The target is a NIPSNAP family protein from Streptomyces sp. TS71-3.

Target sequence: MRMITCVVQYVIDPAKIESFERFGHRWMELVDRHGGTHHGYFLPSEGASDRALALFSFPSLAAYEEYRALFGRDPEFIEADRIRDESGCVLRYERTFMRPLLPDRP

Starting antibody Fv, numbered sequentially along each chain: VH: EVKLLESGGGLVKPGGSLKLSCTASGITLSKNFLSWVRQIPEKRLEWVASITVRATTSYPDSVAGRFTISRDNVRNILYLQMSSLRSEDTALYYCARGALLGYWGQGTLVTVSS VL: DIVMTQAAFSNPVTLGTSASISCRSTKSLLYSDDLTLLYWYLQKPGQSPQLLIYQLYNRYSGVPNRFSSSGSGTDFTLRISRVEAEDVGVYYCAQLGFNPDTFGGGTKLEIK

A model of the two together, with the target as the first chain:
Amino acid sequence: MRMITCVVQYVIDPAKIESFERFGHRWMELVDRHGGTHHGYFLPSEGASDRALALFSFPSLAAYEEYRALFGRDPEFIEADRIRDESGCVLRYERTFMRPLLPDRP
Amino acid sequence: EVKLLESGGGLVKPGGSLKLSCTASGITLSKNFLSWVRQIPEKRLEWVASITVRATTSYPDSVAGRFTISRDNVRNILYLQMSSLRSEDTALYYCARGALLGYWGQGTLVTVSS
Amino acid sequence: DIVMTQAAFSNPVTLGTSASISCRSTKSLLYSDDLTLLYWYLQKPGQSPQLLIYQLYNRYSGVPNRFSSSGSGTDFTLRISRVEAEDVGVYYCAQLGFNPDTFGGGTKLEIK
């Protein structure tokens, strides 16, 4: 079965980077706990101060659907959403699904 | 594939107690959001309990304090302990898997009658 | 509690034509910008409910693309294009997440 990778491109409020980091840490735990593999959050360094990226994968679309179903329902997901929503750290985001092409690794 | 099977229903008098079981194959219940939903014959569906992966439980006011959802992770069984039963609790009781309620059993009938 | 309201019956439809089923909620089901917590289920005669649509727009795995759902924060419609005989049953809308979870009363789809 084909693995899928979810790519989330964020526009963030740079003044609220610490809240975005807390949101990202919580979300990495949730993805790993619920059948996915989180590849990390990538934060501004040089260039635009307001762009961030997150990547995570699921072994199938069905696994992604099970994970997505927890949004708005599972208390830990709701708490993670509150970090984002109460701080206003995320101004907008785009979610794209991609097929990974990864290098061979030992 | 996922299969859910409810059991433990039957006839009980008002004020009585009953414990429903839901056995599962094809999934590990401790890794799933789980619910009990009841259907009054021919009509309404009513949510009665949920338990999260982290074992947080929730209930509507209509059954809070009388019903308890739990699971046995070793035996892979979901339970609904019902007490102080009333005639309005008469229904077909389903267990359902997932936060979408995507998999449902066949249901077990509970009849509360004098 | 959020009350979900449906008419008990749809107008009978001819096979191969389209049908629409309406649902209304007493409060908005919008949880976030892109997430509305509305669900559609079908209960065929003698069967358990089966999920058709989750979170307003998404067809569940295995559901034919002739099923679609649309709506705003409180007014929702399930549309079935090219109705088939196996589509007969009772259609329930539900909101799951604005505790307590609540279901509509169901709308029976009939073929004439």

The structures and binding effects described here were all computed, not measured.

The first design, heavy L100F/light Y31G/light G97L, was much less likely to bind than the starting baseline, by the model. Heavy Leu100 had rested on target Ala69, while light Tyr31 lay against target Gly72 and hydrogen-bonded to Asp81. Glycine cannot replace that ring or hydroxyl, but with no reliable pose, the cause stayed uncertain.

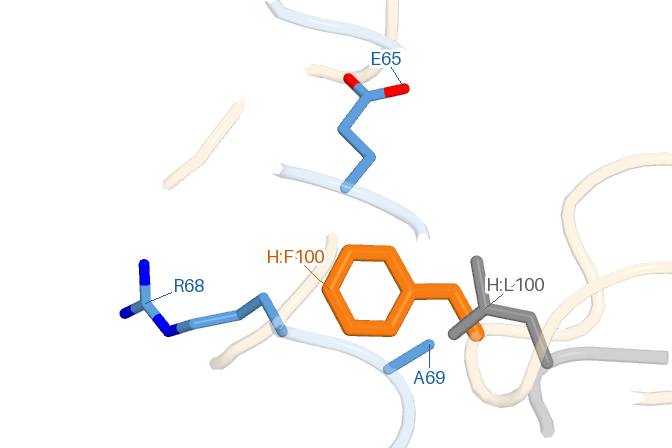
Heavy L100F near target Glu65, Arg68 and Ala69, with the old side chain gray, the new one orange and target residues blue. The close-ups each come from a single predicted structure, whose polar contacts are dashed; the text counts only contacts that most of the models share.

Heavy F33Y/A99D was expected to reduce affinity sharply. Heavy Phe33 had pressed against target Leu70 and Arg73, and heavy Ala99 against Ala69 and Leu70. The model could not place this variant convincingly; a carboxylate may have been unwelcome on that nonpolar patch.

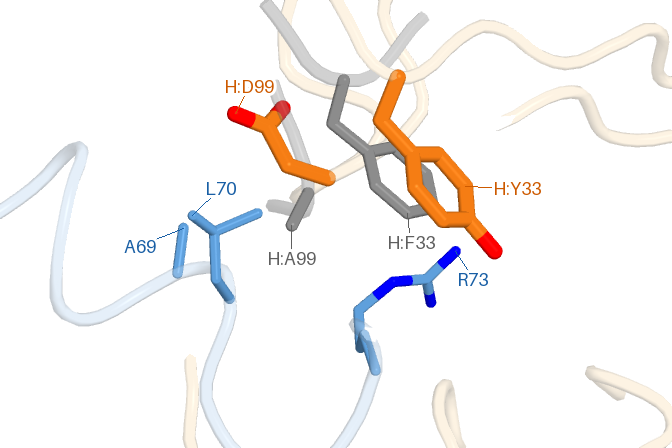
Heavy F33Y/A99D beside target Ala69, Leu70 and Arg73.

With heavy F33V/light Y54L, the modelled interaction got far weaker, and no dependable pose emerged. Valine has less reach toward target Leu70 and Arg73, and leucine cannot make light Tyr54's hydrogen bond to target Glu65. Either loss could have mattered.

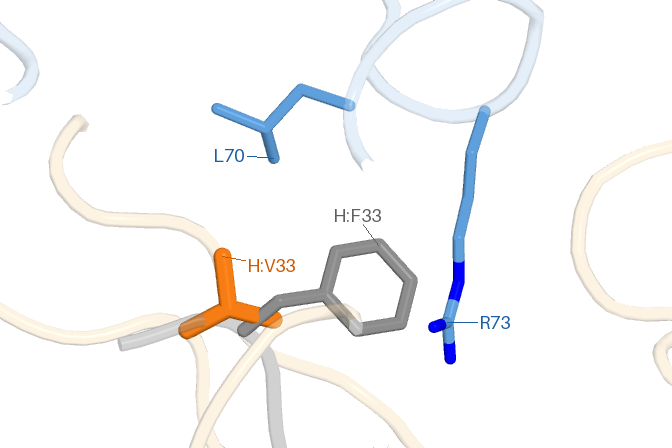
Heavy F33V beside target Leu70 and Arg73.

Heavy L100K/light L37R was expected to hurt. The leucines had covered target Ala69 and Gly72, respectively, small residues that offer a charge no partner. That mismatch was a plausible cause, though the new arrangement was too uncertain to check.

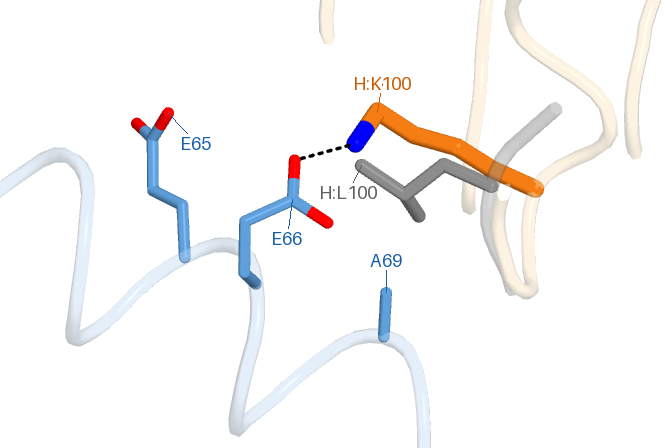
Heavy L100K near target Glu65, Glu66 and Ala69.

The model rated heavy F33H/light Y31W far less likely to bind and left its position unresolved. Histidine put a more polar ring where heavy Phe33 had met target Leu70, and tryptophan lacked the hydroxyl that light Tyr31 offered target Asp81. Aromaticity alone was apparently not enough.

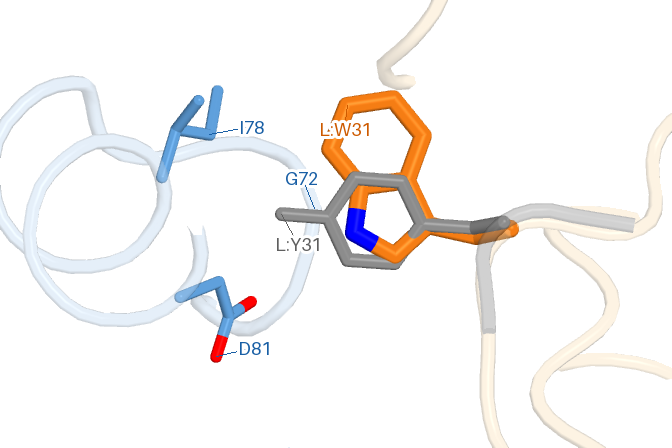
Light Y31W with target Gly72, Ile78 and Asp81.

Heavy G98S/light Y54W was expected to enhance affinity and became the baseline. Heavy Gly98 had only grazed target Arg73, whereas serine hydrogen-bonded to Glu66. Light Trp54, a framework residue, lay against target Glu65 and also Arg68. The hydrogen bonds from light Tyr54 and Ser61 to Glu65 disappeared, so the broader ring, the new serine bond or both presumably outweighed them.

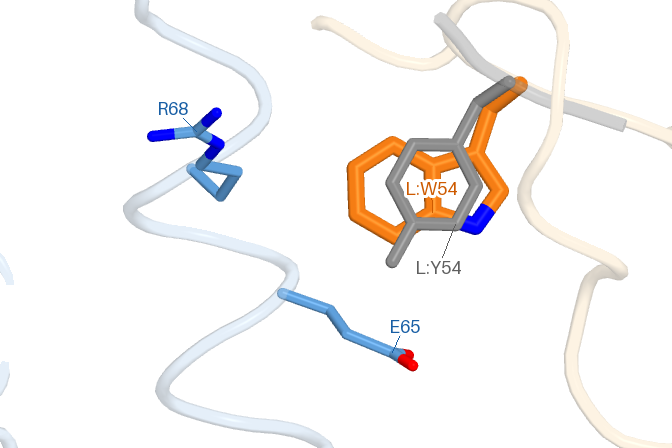
Light Y54W beside target Glu65 and Arg68.

Light L37Y/L96D made the modelled interaction much weaker. Light Leu37 had sat on target Gly72, and light Leu96 against Arg73. Although aspartate might seem a natural partner for arginine, no trustworthy pose resulted. Lost nonpolar contact or crowding by the tyrosine could have been responsible.

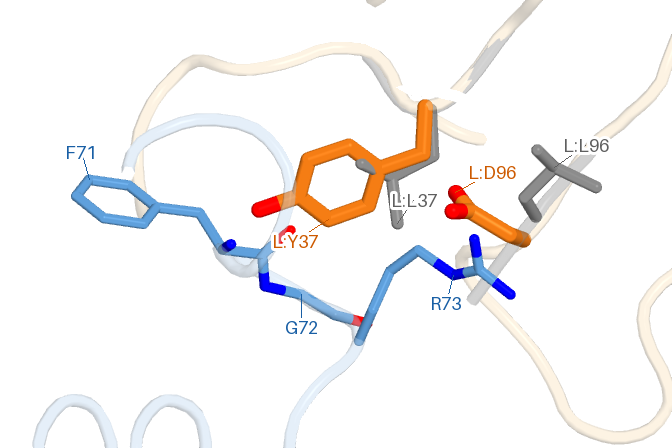
Light L37Y/L96D overlaid on the baseline pose, with target Phe71, Gly72 and Arg73.

Heavy F33L/R54D was expected to hurt badly. Heavy Leu33 only skimmed target Leu70 and Arg73. Heavy Arg54, despite lying near the positive target Arg33, had packed against it and formed a salt bridge with Glu76. Aspartate gave up both and put a negative charge beside Glu76, probably trading attraction for repulsion.

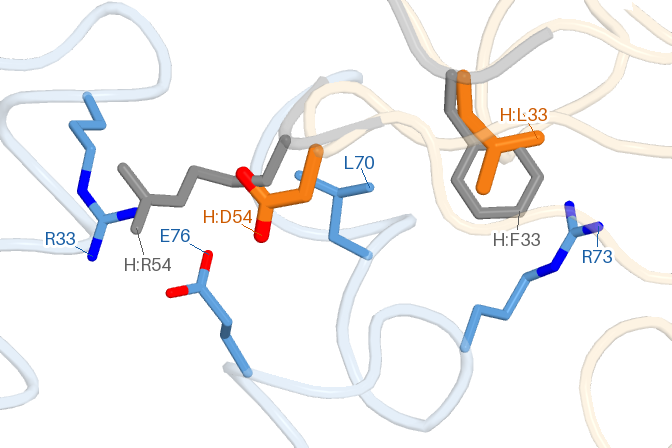
Heavy F33L/R54D with target Arg33, Leu70, Arg73 and Glu76.

By the model, heavy S50E/light D33P/light G97Y was much less likely to bind. Heavy Glu50 gained a salt bridge to target Arg73, while light Tyr97 stayed as marginal as the glycine. Proline surrendered light Asp33's salt bridge to target Arg84 and its hydrogen bond and packing with Tyr93. Light Asp34 picked up a bond to Tyr93, but the gains apparently fell short.

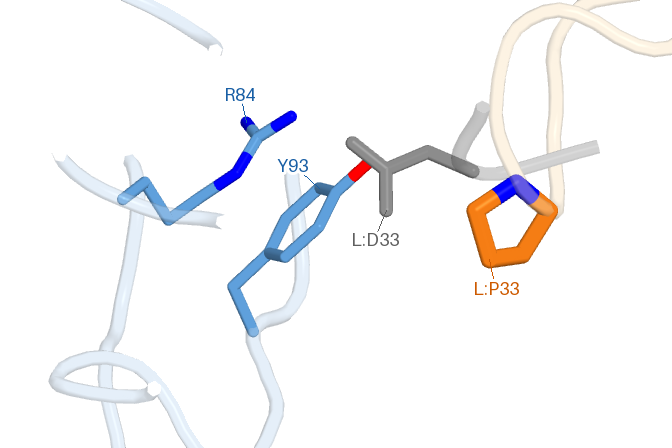
Light D33P near target Arg84 and Tyr93.

A large drop in affinity was predicted for heavy A99D/light L96E/light G97Q, which had no well-defined pose. Acids replaced heavy Ala99, against target Ala69 and Leu70, and light Leu96, against target Arg73. Both positions had now taken an acid twice in losing designs, suggesting a preference for nonpolar side chains.

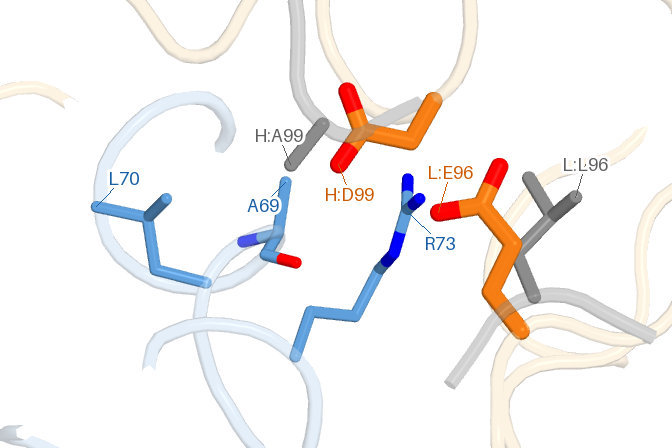
Heavy A99D/light L96E superimposed on the baseline pose, with target Ala69, Leu70 and Arg73.

Light Y31P/D101Y weakened the modelled interaction. Proline lost light Tyr31's hold on target Gly72 and Asp81, and light Tyr101 merely brushed target Arg73, where the aspartate had made a salt bridge. Heavy Ala99 and the backbone of light Leu96 gained contact with Arg73, seemingly too little to compensate.

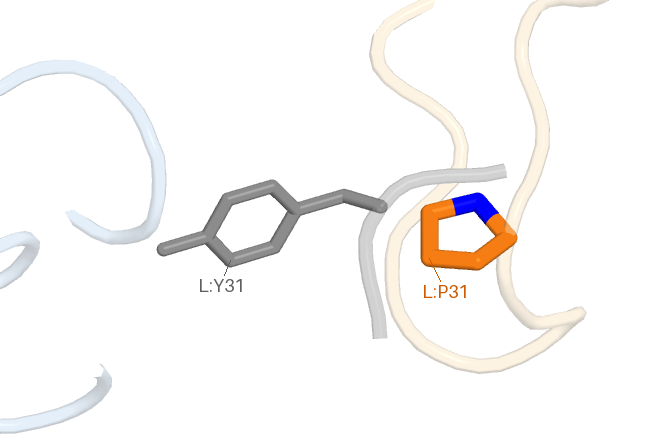
Light Y31P, with the baseline binder overlaid on the new pose and no target residue near enough to draw.

Heavy V53I/heavy L100M/light D33W was expected to help, and all three edits joined the baseline. Heavy Ile53 kept valine's contact with target His34. Flexible heavy Met100 extended from target Ala69 to Glu65 and Glu66. Light Trp33 gave up the salt bridge to target Arg84 but spread across Arg84, Val90, Leu91, Arg92 and Tyr93, and hydrogen-bonded to Asp85. Wider surface coverage probably explained the gain, though no edit was tested alone.

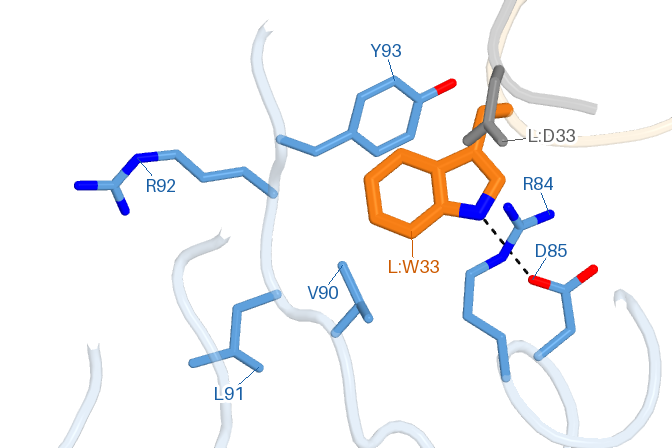
Light D33W with target Arg84, Asp85, Val90, Leu91, Arg92 and Tyr93.

Heavy R97Y/light Y31V/light L37S was expected to reduce affinity. Heavy Arg97's salt bridge to target Glu66 vanished. Light Val31 scarcely reached target Gly72 and lost the tyrosine's contacts with Ile78 and Asp81, while light Ser37 no longer held Gly72. New salt bridges from light Asp34 to target Arg68 and Arg95 apparently could not offset this.

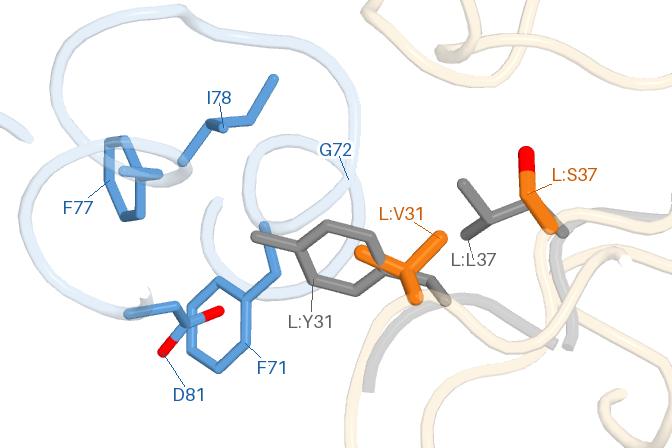
Light Y31V/L37S near target Phe71, Gly72, Phe77, Ile78 and Asp81.

For heavy F33T/light L96I, the modelled interaction became far weaker and the pose uncertain. Both original residues had leaned on target Arg73, with heavy Phe33 also touching Leu70. Shrinking the ring to threonine was the more drastic edit, but isoleucine's different branching could also have disturbed the fit.

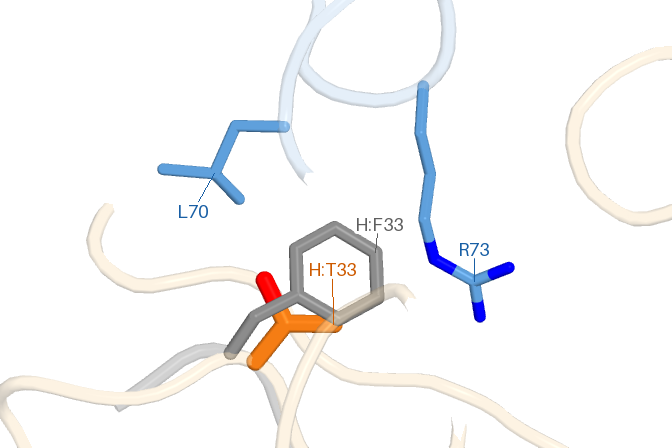
Heavy F33T beside target Leu70 and Arg73.

Light W54I/Q55F was expected to hurt considerably. Light Trp54 had spanned target Glu65, Arg68 and Ala69, whereas isoleucine reached only Glu65. Light Phe55 took over the packing on Arg68 and Ala69 but lost glutamine's hydrogen bond to the Arg68 backbone. Light Leu37 also left target Gly72, hinting at a less favorable seating.

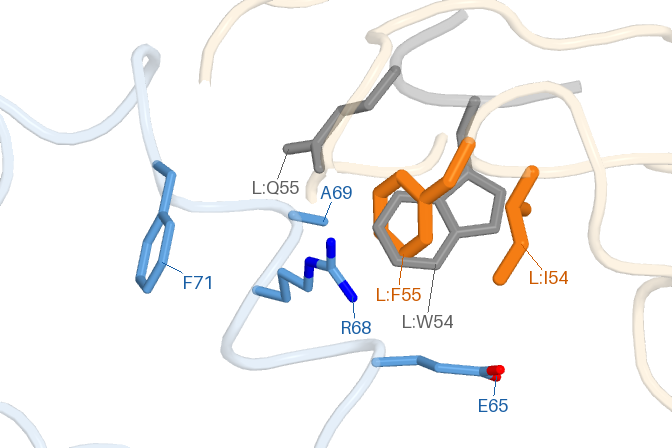
Light W54I/Q55F with target Glu65, Arg68, Ala69 and Phe71.

Heavy R54H/light L37W/light D101Q was far less likely to bind, by the model, which found no convincing placement. The edits removed the charges behind heavy Arg54's salt bridge to target Glu76 and light Asp101's to target Arg73. They also put a bulky ring where light Leu37 met target Gly72, so several causes were possible.

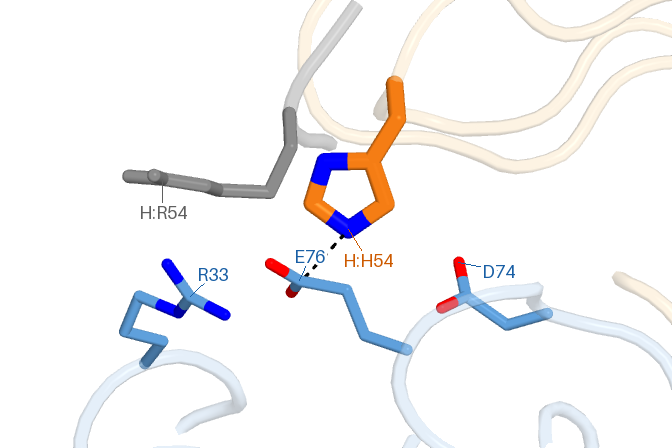
Heavy R54H near target Arg33, Asp74 and Glu76.

The best design overall carried heavy V53I/G98S/L100M and light D33W/Y54W. It was predicted to bind far better than the start, with moderate confidence in its interface.

Final sequence: VH: EVKLLESGGGLVKPGGSLKLSCTASGITLSKNFLSWVRQIPEKRLEWVASITIRATTSYPDSVAGRFTISRDNVRNILYLQMSSLRSEDTALYYCARSAMLGYWGQGTLVTVSS VL: DIVMTQAAFSNPVTLGTSASISCRSTKSLLYSWDLTLLYWYLQKPGQSPQLLIWQLYNRYSGVPNRFSSSGSGTDFTLRISRVEAEDVGVYYCAQLGFNPDTFGGGTKLEIK

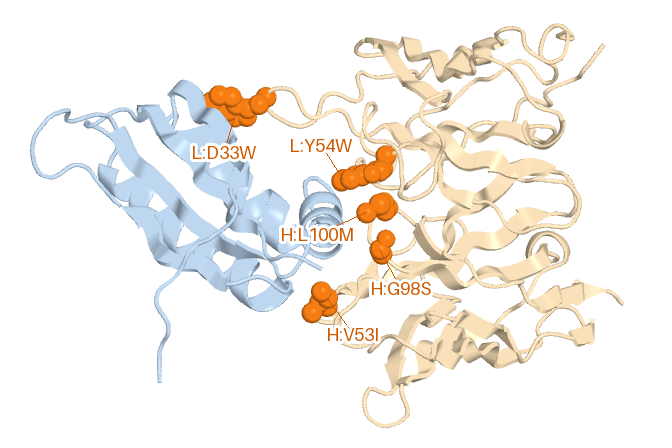
The final complex, with the target pale blue, the binder pale orange and side chains that differ from the start as orange spheres.

The predictions favored a binder that closely covered the target from Glu65 to Arg73. That meant heavy Phe33 against Leu70 and Arg73, small heavy Ala99 against Ala69 and Leu70, and light Leu37 and Leu96 on Gly72 and Arg73. Light Tyr31 supplied both a ring over Gly72 and a hydroxyl for Asp81. Polar anchors came from heavy Arg97 to target Glu66, heavy Arg54 to Glu76, light Asp101 to Arg73, and light Gln55 to the Arg68 backbone.

Predicted gains came with side chains that covered more surface: light Trp54 and heavy Met100 along the target's Glu65 helix, and light Trp33 over Arg84 and Val90 to Tyr93. Heavy Ser98 and Ile53 accompanied those gains, with uncertain contributions. The predictions argued against replacing heavy Phe33 or light Tyr31, putting charges on the nonpolar contacts, and removing the salt bridges to target Glu66, Arg73 and Glu76. Since every design combined edits, these preferences remained inferences.